The target was a TrmH family RNA methyltransferase from Caulobacteraceae, possibly a single domain of it. The site was an aspartate-rich surface of helices, loops and a short strand, and the binder was an antibody Fv. All structures and binding outcomes here were computed, not measured.

Target: MSDFAPPVVILDKPQLAENIGAVARVMANFGLVDLRLVAPRDGWPQDRAWASASGADWVLDDLRVFDSVAEAVSDLE

Starting design: VH: EVQLQESGPSLVKPSQTLSLTCSVTGDSISGQLLSWIRKFPGNKLEYMGYIQSPTNYNYHPSLKSRISITRDTSKNQYYLQLNSVTTEDTATYYCASGQFKVWGAGTTVTVSS VL: DIVLTQSPATLSVTPGDSVSLSCRASQSIDTSLHWYQQKSHESPRLLIKYASTLLSGIPSRFSGSGSGTDFTLSINSVETEDFGMYFCQQSDELPYTFGGGTKLEIK

The two are predicted to dock like this:
Amino acid sequence: MSDFAPPVVILDKPQLAENIGAVARVMANFGLVDLRLVAPRDGWPQDRAWASASGADWVLDDLRVFDSVAEAVSDLE
Amino acid sequence: EVQLQESGPSLVKPSQTLSLTCSVTGDSISGQLLSWIRKFPGNKLEYMGYIQSPTNYNYHPSLKSRISITRDTSKNQYYLQLNSVTTEDTATYYCASGQFKVWGAGTTVTVSS
Amino acid sequence: DIVLTQSPATLSVTPGDSVSLSCRASQSIDTSLHWYQQKSHESPRLLIKYASTLLSGIPSRFSGSGSGTDFTLSINSVETEDFGMYFCQQSDELPYTFGGGTKLEIK
């Protein structure tokens, strides 16, 4: 068994919405839930991300957006 | 469980500023998309805008000149400020988060002299 | 702005009937269309996202279909708790917009 928190996935300056969706899909396959975007180049939300995240919508639905990496990791060790 | 609750005045005079607070419990608002939506008499819904970070926000074009959506992550609160209100701004105001999965109970604001 | 036209404005039905609610968009919005239920004195409740994805906790008698400009919310065997207002909303482009609603009422 594991006593540690699941990893947080942070994408720094991602651009293509489809890639963000693909990341969410991979995360769901591994049971990861916490996805964070730092300064996404095309802004957020981007509906095309949900198209590539089929079956992992909840990862995108709850993702968080920050202006800097420092802010994105402020609640982590 | 995440809960949202709107608060503010129920009556505002024309030309004044409407200020509402959305208080969030059960999760941190940091990084979350927080929206304001209003429902006019007659059941018409209008999406007013959102804020997700200081640089990632958007306002409905018809409101852009008089709306401001801000947040205070230390208080876990989001705010709506709507300047120069008229009777046409009478509506029930809702805050919502998580791609509209969680809504507050709504607060009815009447604009009248 | 993308206009969403819901029809009919009112549906009067008996519990047990099956119904379909229409939402038409003024331009293609692919599948960026969502359905809400709002009962009297309650806030809106998201039922279906992205045209056909049913949210957790929503009864399976609800379903959604469509893409492009024509979307349908179906309720198989309406129950008394289903009466109320139904709204569609698009997220394809800003500003997000809502349809005018369909009232589902007891006959």

Numbering ran sequentially along each chain rather than by an antibody scheme. VH initially covered the target's R64–D67 stretch, W44 and P45, while VL faced target D47, W50 and D61. Each round mutated the parent sequence, the best design up to that point.

Round 1 was VH S28G/S30T/S53P. S28 and S30 had made backbone hydrogen bonds to target R64, and S53 had hydrogen-bonded to target D67. The variant was predicted to bind worse. G28 kept its bond and T30 rested against target F66, but P53 only grazed target V65, and VH Y50 and T55 lost their hydrogen bonds. Proline cannot donate one and may have distorted CDR-H2, though it was not tested alone.

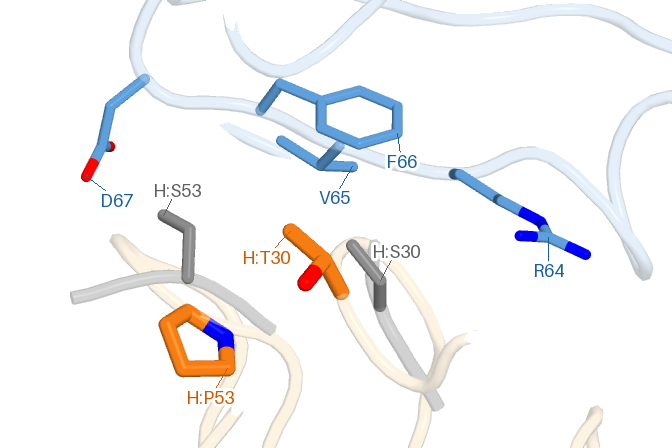
VH S30T and S53P by target R64–D67, with old side chains gray, new ones orange and target residues blue. These views use one predicted model apiece and draw its polar contacts as dashes; the text goes by what most predictions agree on, which may be fewer bonds.

Round 2 was VH P54Y/T55A. P54 had brushed target D67, which T55 held through backbone, hydroxyl and packing. The computed verdict was essentially unchanged binding, so the parent stayed. Both new residues bonded to D67 through their backbones, suggesting that the main chain did much of the work here.

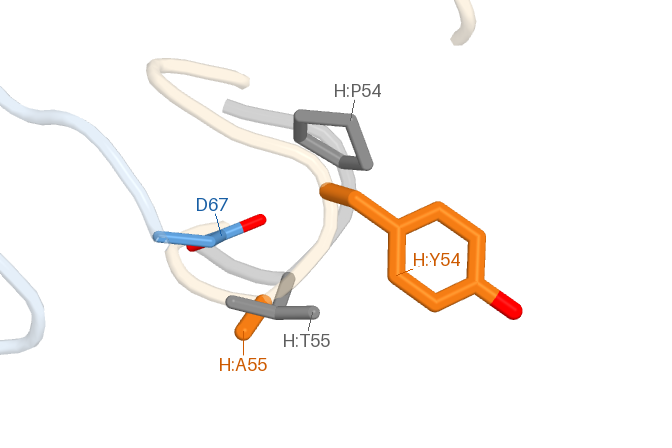
VH P54Y and T55A by target D67.

Round 3 combined VH Q52V with VL T53H. Q52 had packed against target V65, and T53 had scarcely reached target D57. Benchmarked against the parent, the variant ranked about equally for predicted binding and was not kept. V52 preserved the packing and H53 hydrogen-bonded to D57. Possibly offsetting this, VH T55 lost its backbone bond and VL D92 lay near the like-charged target D47.

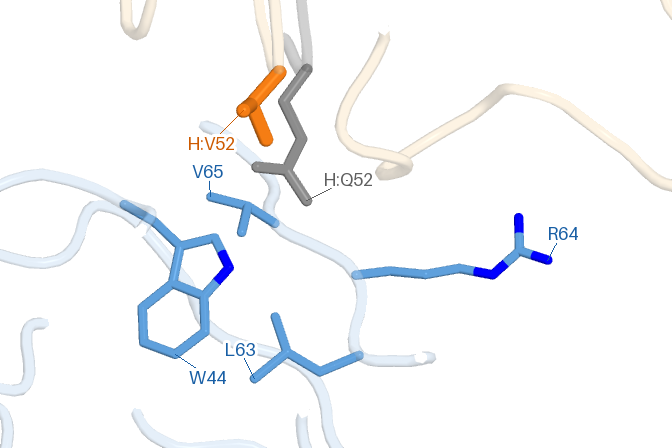
VH Q52V by target W44 and L63–V65.

Round 4 was VH S30Y/G31Y. S30 had bonded to target R64, and G31 had shared a backbone-to-backbone hydrogen bond with target V65. The modelled hold on the target was far looser. No reliable pose emerged, perhaps because aromatic rings could not fit so close to the strand.

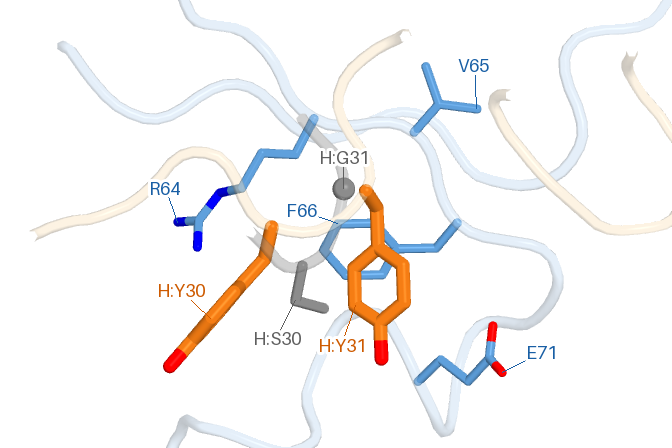
VH S30Y and G31Y by target R64–F66 and E71.

Round 5 changed only that V65-bonded glycine, with VH G31E. This greatly weakened predicted binding. The complex had no trustworthy arrangement, suggesting that the position lacked room for the side chain or needed a backbone shape that glycine adopts easily.

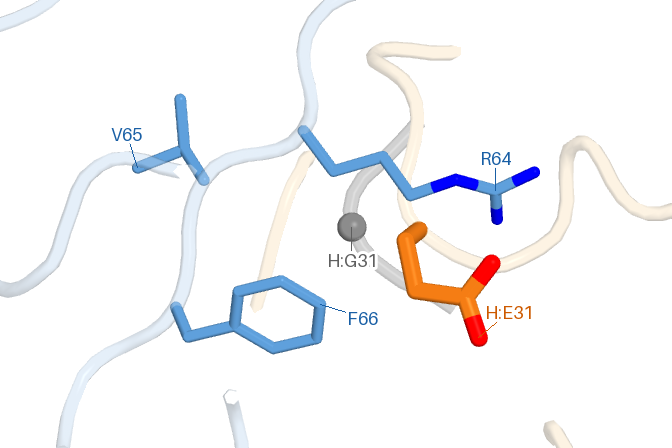
VH G31E, laid onto the parent's pose, by target R64–F66.

Round 6 paired VH P54E with VL D92S. The old residues had only skimmed target D67 and D47, respectively. This variant was predicted to bind far better and became the parent sequence. E54 made a backbone bond to D67, while S92 remained marginal. VL K49 gained a salt bridge to target D57, VL Y50 bonded to target W50, and VH N56 packed against target W44, although VL S91 lost its bond to D47. Replacing proline freed a backbone NH, and removing the aspartate plausibly eased repulsion from D47, but neither mutation was isolated.

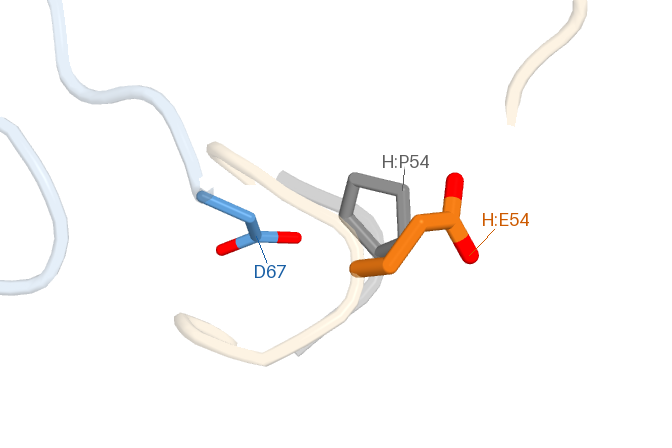
VH P54E by target D67.

Round 7 was VH T55R, replacing a threonine that bonded to and packed against target D67. The verdict was little change in predicted binding, and the parent stood. R55 kept the backbone bond and packing but formed no salt bridge, so the opposite charge apparently added little.

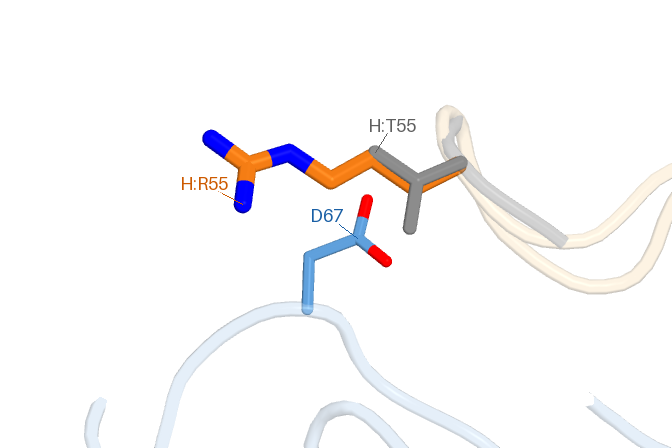
VH T55R by target D67.

Round 8 combined VH G31Q/Q32Y with VL K49R. G31 had bonded to target V65, Q32 had grazed target R64, and K49 had formed salt bridges with target D57 and D61. The variant ranked far below the parent for predicted binding. It could not be placed with confidence. Losing the glycine was probably sufficient, leaving the other mutations unjudged.

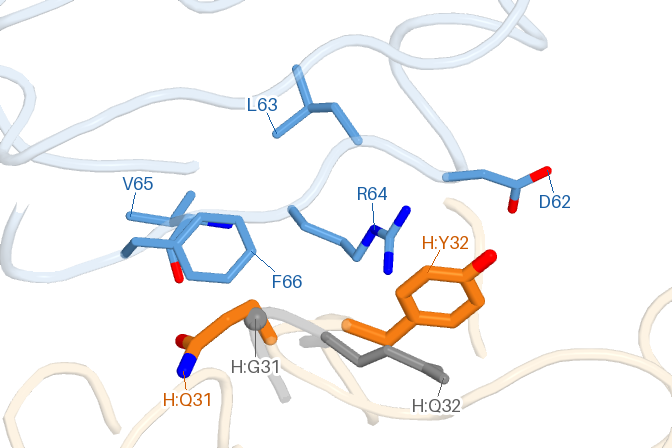
VH G31Q and Q32Y by target D62–F66.

Round 9 was VH G31W/Q99W. Alongside the glycine's bond to target V65, Q99 had packed against target W50 and D61. The computed hold was much looser than the parent's. No dependable pose was found, consistent with crowding at position 31, though W99 may have contributed.

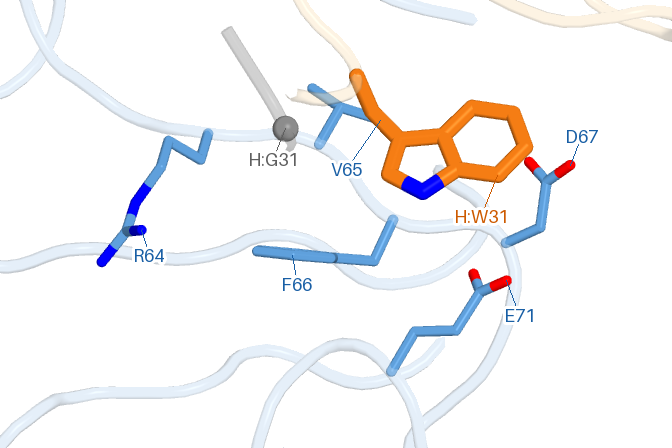
VH G31W by target R64–D67 and E71.

Round 10 was VH K101R, at a CDR-H3 lysine salt-bridged to target D62. It improved predicted binding and was carried forward. R101 kept the same bridge, while VH N56 stopped packing against target V65. Arginine's broad guanidinium group may have met the carboxylate more favorably, but the contacts alone did not explain the gain.

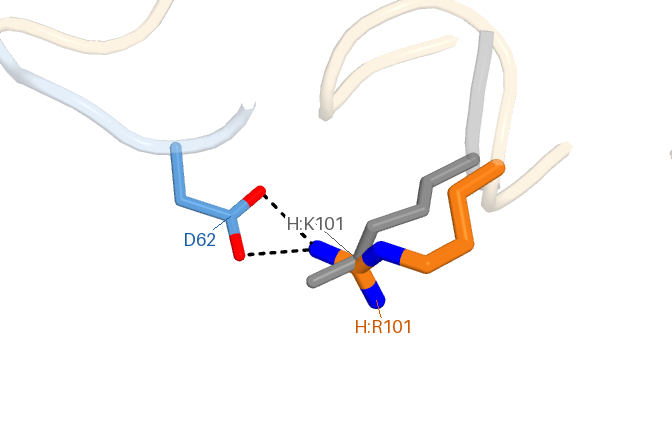
VH K101R by target D62.

Round 11 combined VH N56E with VL K49W/Y50D. N56 had bonded to the backbone of target W44, K49 had bridged target D57 and D61, and Y50 had packed against and bonded to target W50. The variant was predicted to bind far worse. E56 lay against target G43 instead, and neither VL replacement kept a stable contact. Removing a positive charge and adding negative ones probably suited this acidic surface poorly, as did losing the tyrosine's packing.

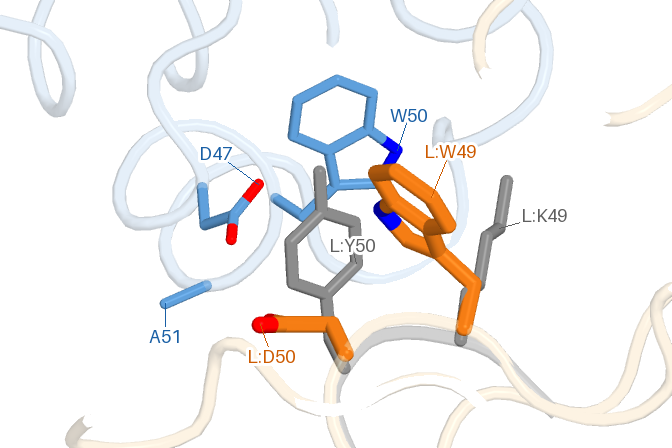
VL K49W and Y50D by target D47, W50 and A51, with the parent laid onto the new pose.

Round 12 paired VH Q99V with VL Y50G. Both old residues had packed against target W50, and Q99 also against target D61. The computed verdict was reduced binding. V99 retained its packing partners, whereas G50 made no lasting contact, making the missing aromatic ring the likelier cause.

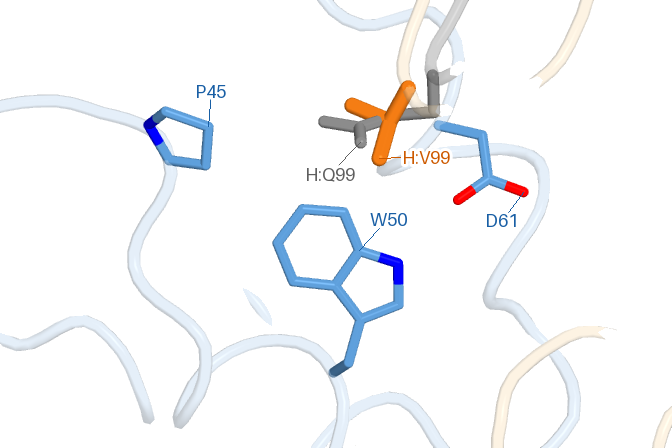
VH Q99V by target P45, W50 and D61.

Round 13 paired VH G31V with VL K49S, replacing the glycine bonded to target V65 and the lysine bridging target D57 and D61. Against the parent, predicted binding ranked far lower. The pose was unresolved. Even valine may have been too large at position 31, although the lysine's removal confounded this reading.

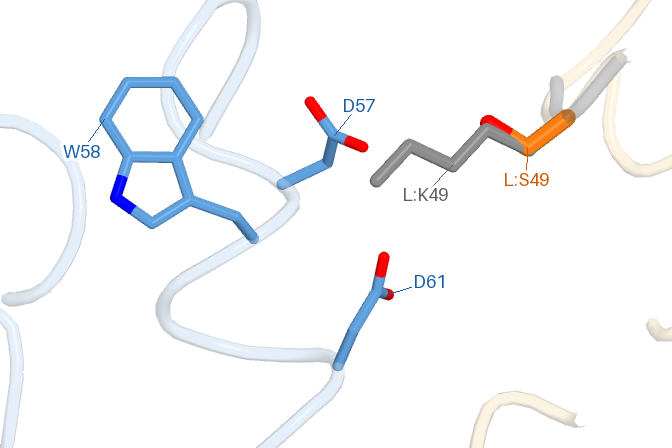
VL K49S, laid onto the parent's pose, by target D57, W58 and D61.

Round 14 revisited VH T55R, at the threonine holding target D67, now in the R101 parent. The modelled hold was neither firmer nor looser, and the mutation was not kept. R55 again retained the backbone bond and packing, so the hydroxyl appeared dispensable.

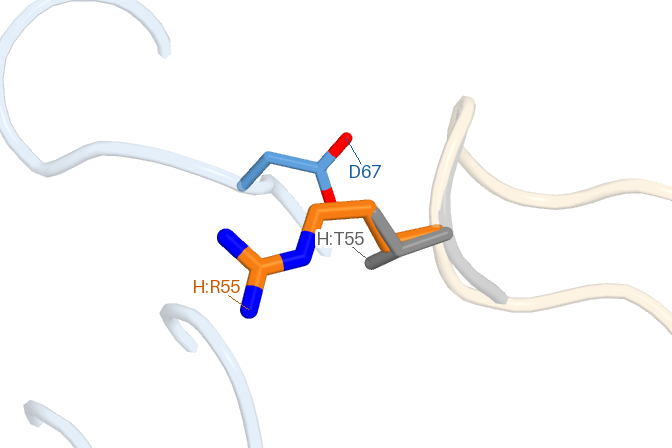
VH T55R by target D67.

Round 15 was VH D27M/S30L/R101F. D27 and R101 had formed salt bridges with target R64 and D62, respectively, and S30 had bonded to R64. The mutations had little net effect on predicted binding, and the parent remained. Both bridges vanished, but L30 packed against target F66, VH Q32 against R64, and VH F100 against target D61. This packing may have compensated for the lost polar contacts.

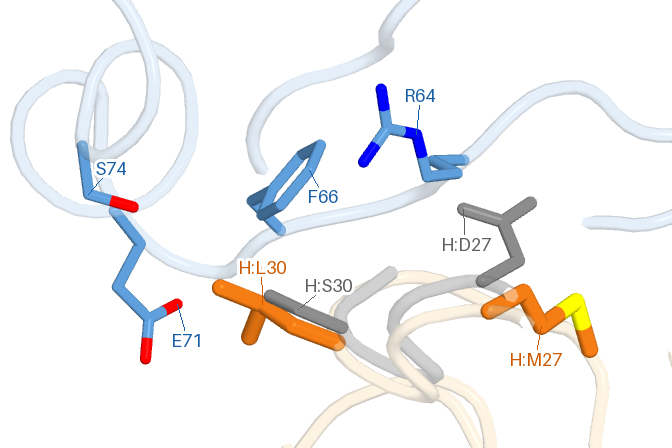
VH D27M and S30L by target R64, F66, E71 and S74.

Round 16 combined VH E54A/T55R with VL A51T. E54 and T55 had bonded to target D67, while A51 had no consistent target contact. The variant was predicted to bind better and was adopted. A54 and R55 kept the backbone bonds, and T51 also lacked a stable contact. VH Q32 packed against target R64, and VL Y50 and S91 bonded to target D47. Since T55R alone had been neutral, the gain may have come from removing a negative charge beside D67, an indirect effect of T51, or the combination.

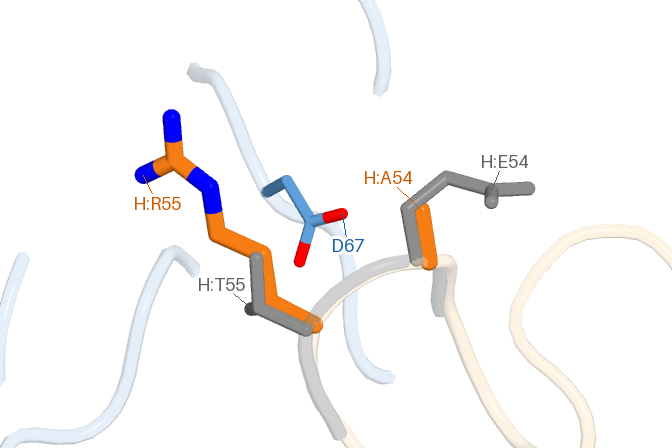
VH E54A and T55R by target D67.

This was the best design overall, carrying VH P54A/T55R/K101R and VL A51T/D92S relative to the start. It was predicted to bind far better than the starting design, with a confidently modelled interface.

Final design: VH: EVQLQESGPSLVKPSQTLSLTCSVTGDSISGQLLSWIRKFPGNKLEYMGYIQSARNYNYHPSLKSRISITRDTSKNQYYLQLNSVTTEDTATYYCASGQFRVWGAGTTVTVSS VL: DIVLTQSPATLSVTPGDSVSLSCRASQSIDTSLHWYQQKSHESPRLLIKYTSTLLSGIPSRFSGSGSGTDFTLSINSVETEDFGMYFCQQSSELPYTFGGGTKLEIK

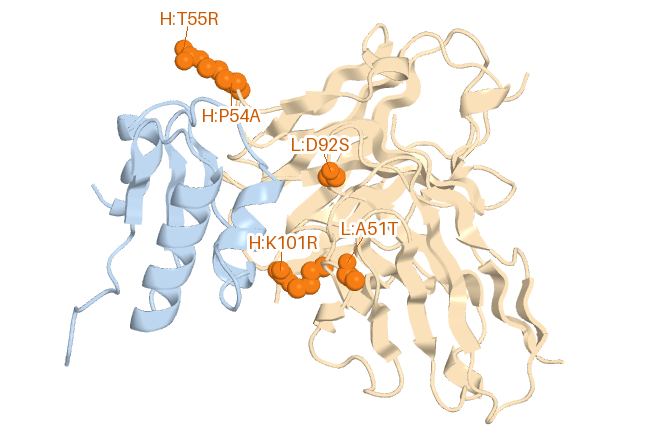
The final complex, with the target pale blue, the binder pale orange and side chains differing from the start as orange spheres.

Overall, the predictions favored glycine at VH 31 against the backbone of target V65, since every variant replacing it lost a credible pose. At target D67 they favored serine at VH 53 and backbone donors at VH 54 and 55, where side chains could vary. They also favored an aromatic VL Y50 against target W50, small polar VL S32 and S91 at target D47, and a positive VL K49 between target D57 and D61, although these were never tested singly. Opposite target D62, arginine was preferred to lysine at VH 101, though that bridge seemed replaceable. The features to avoid appeared to be bulk at VH 31, proline at VH 53 or 54, and acidic side chains near the target's aspartates.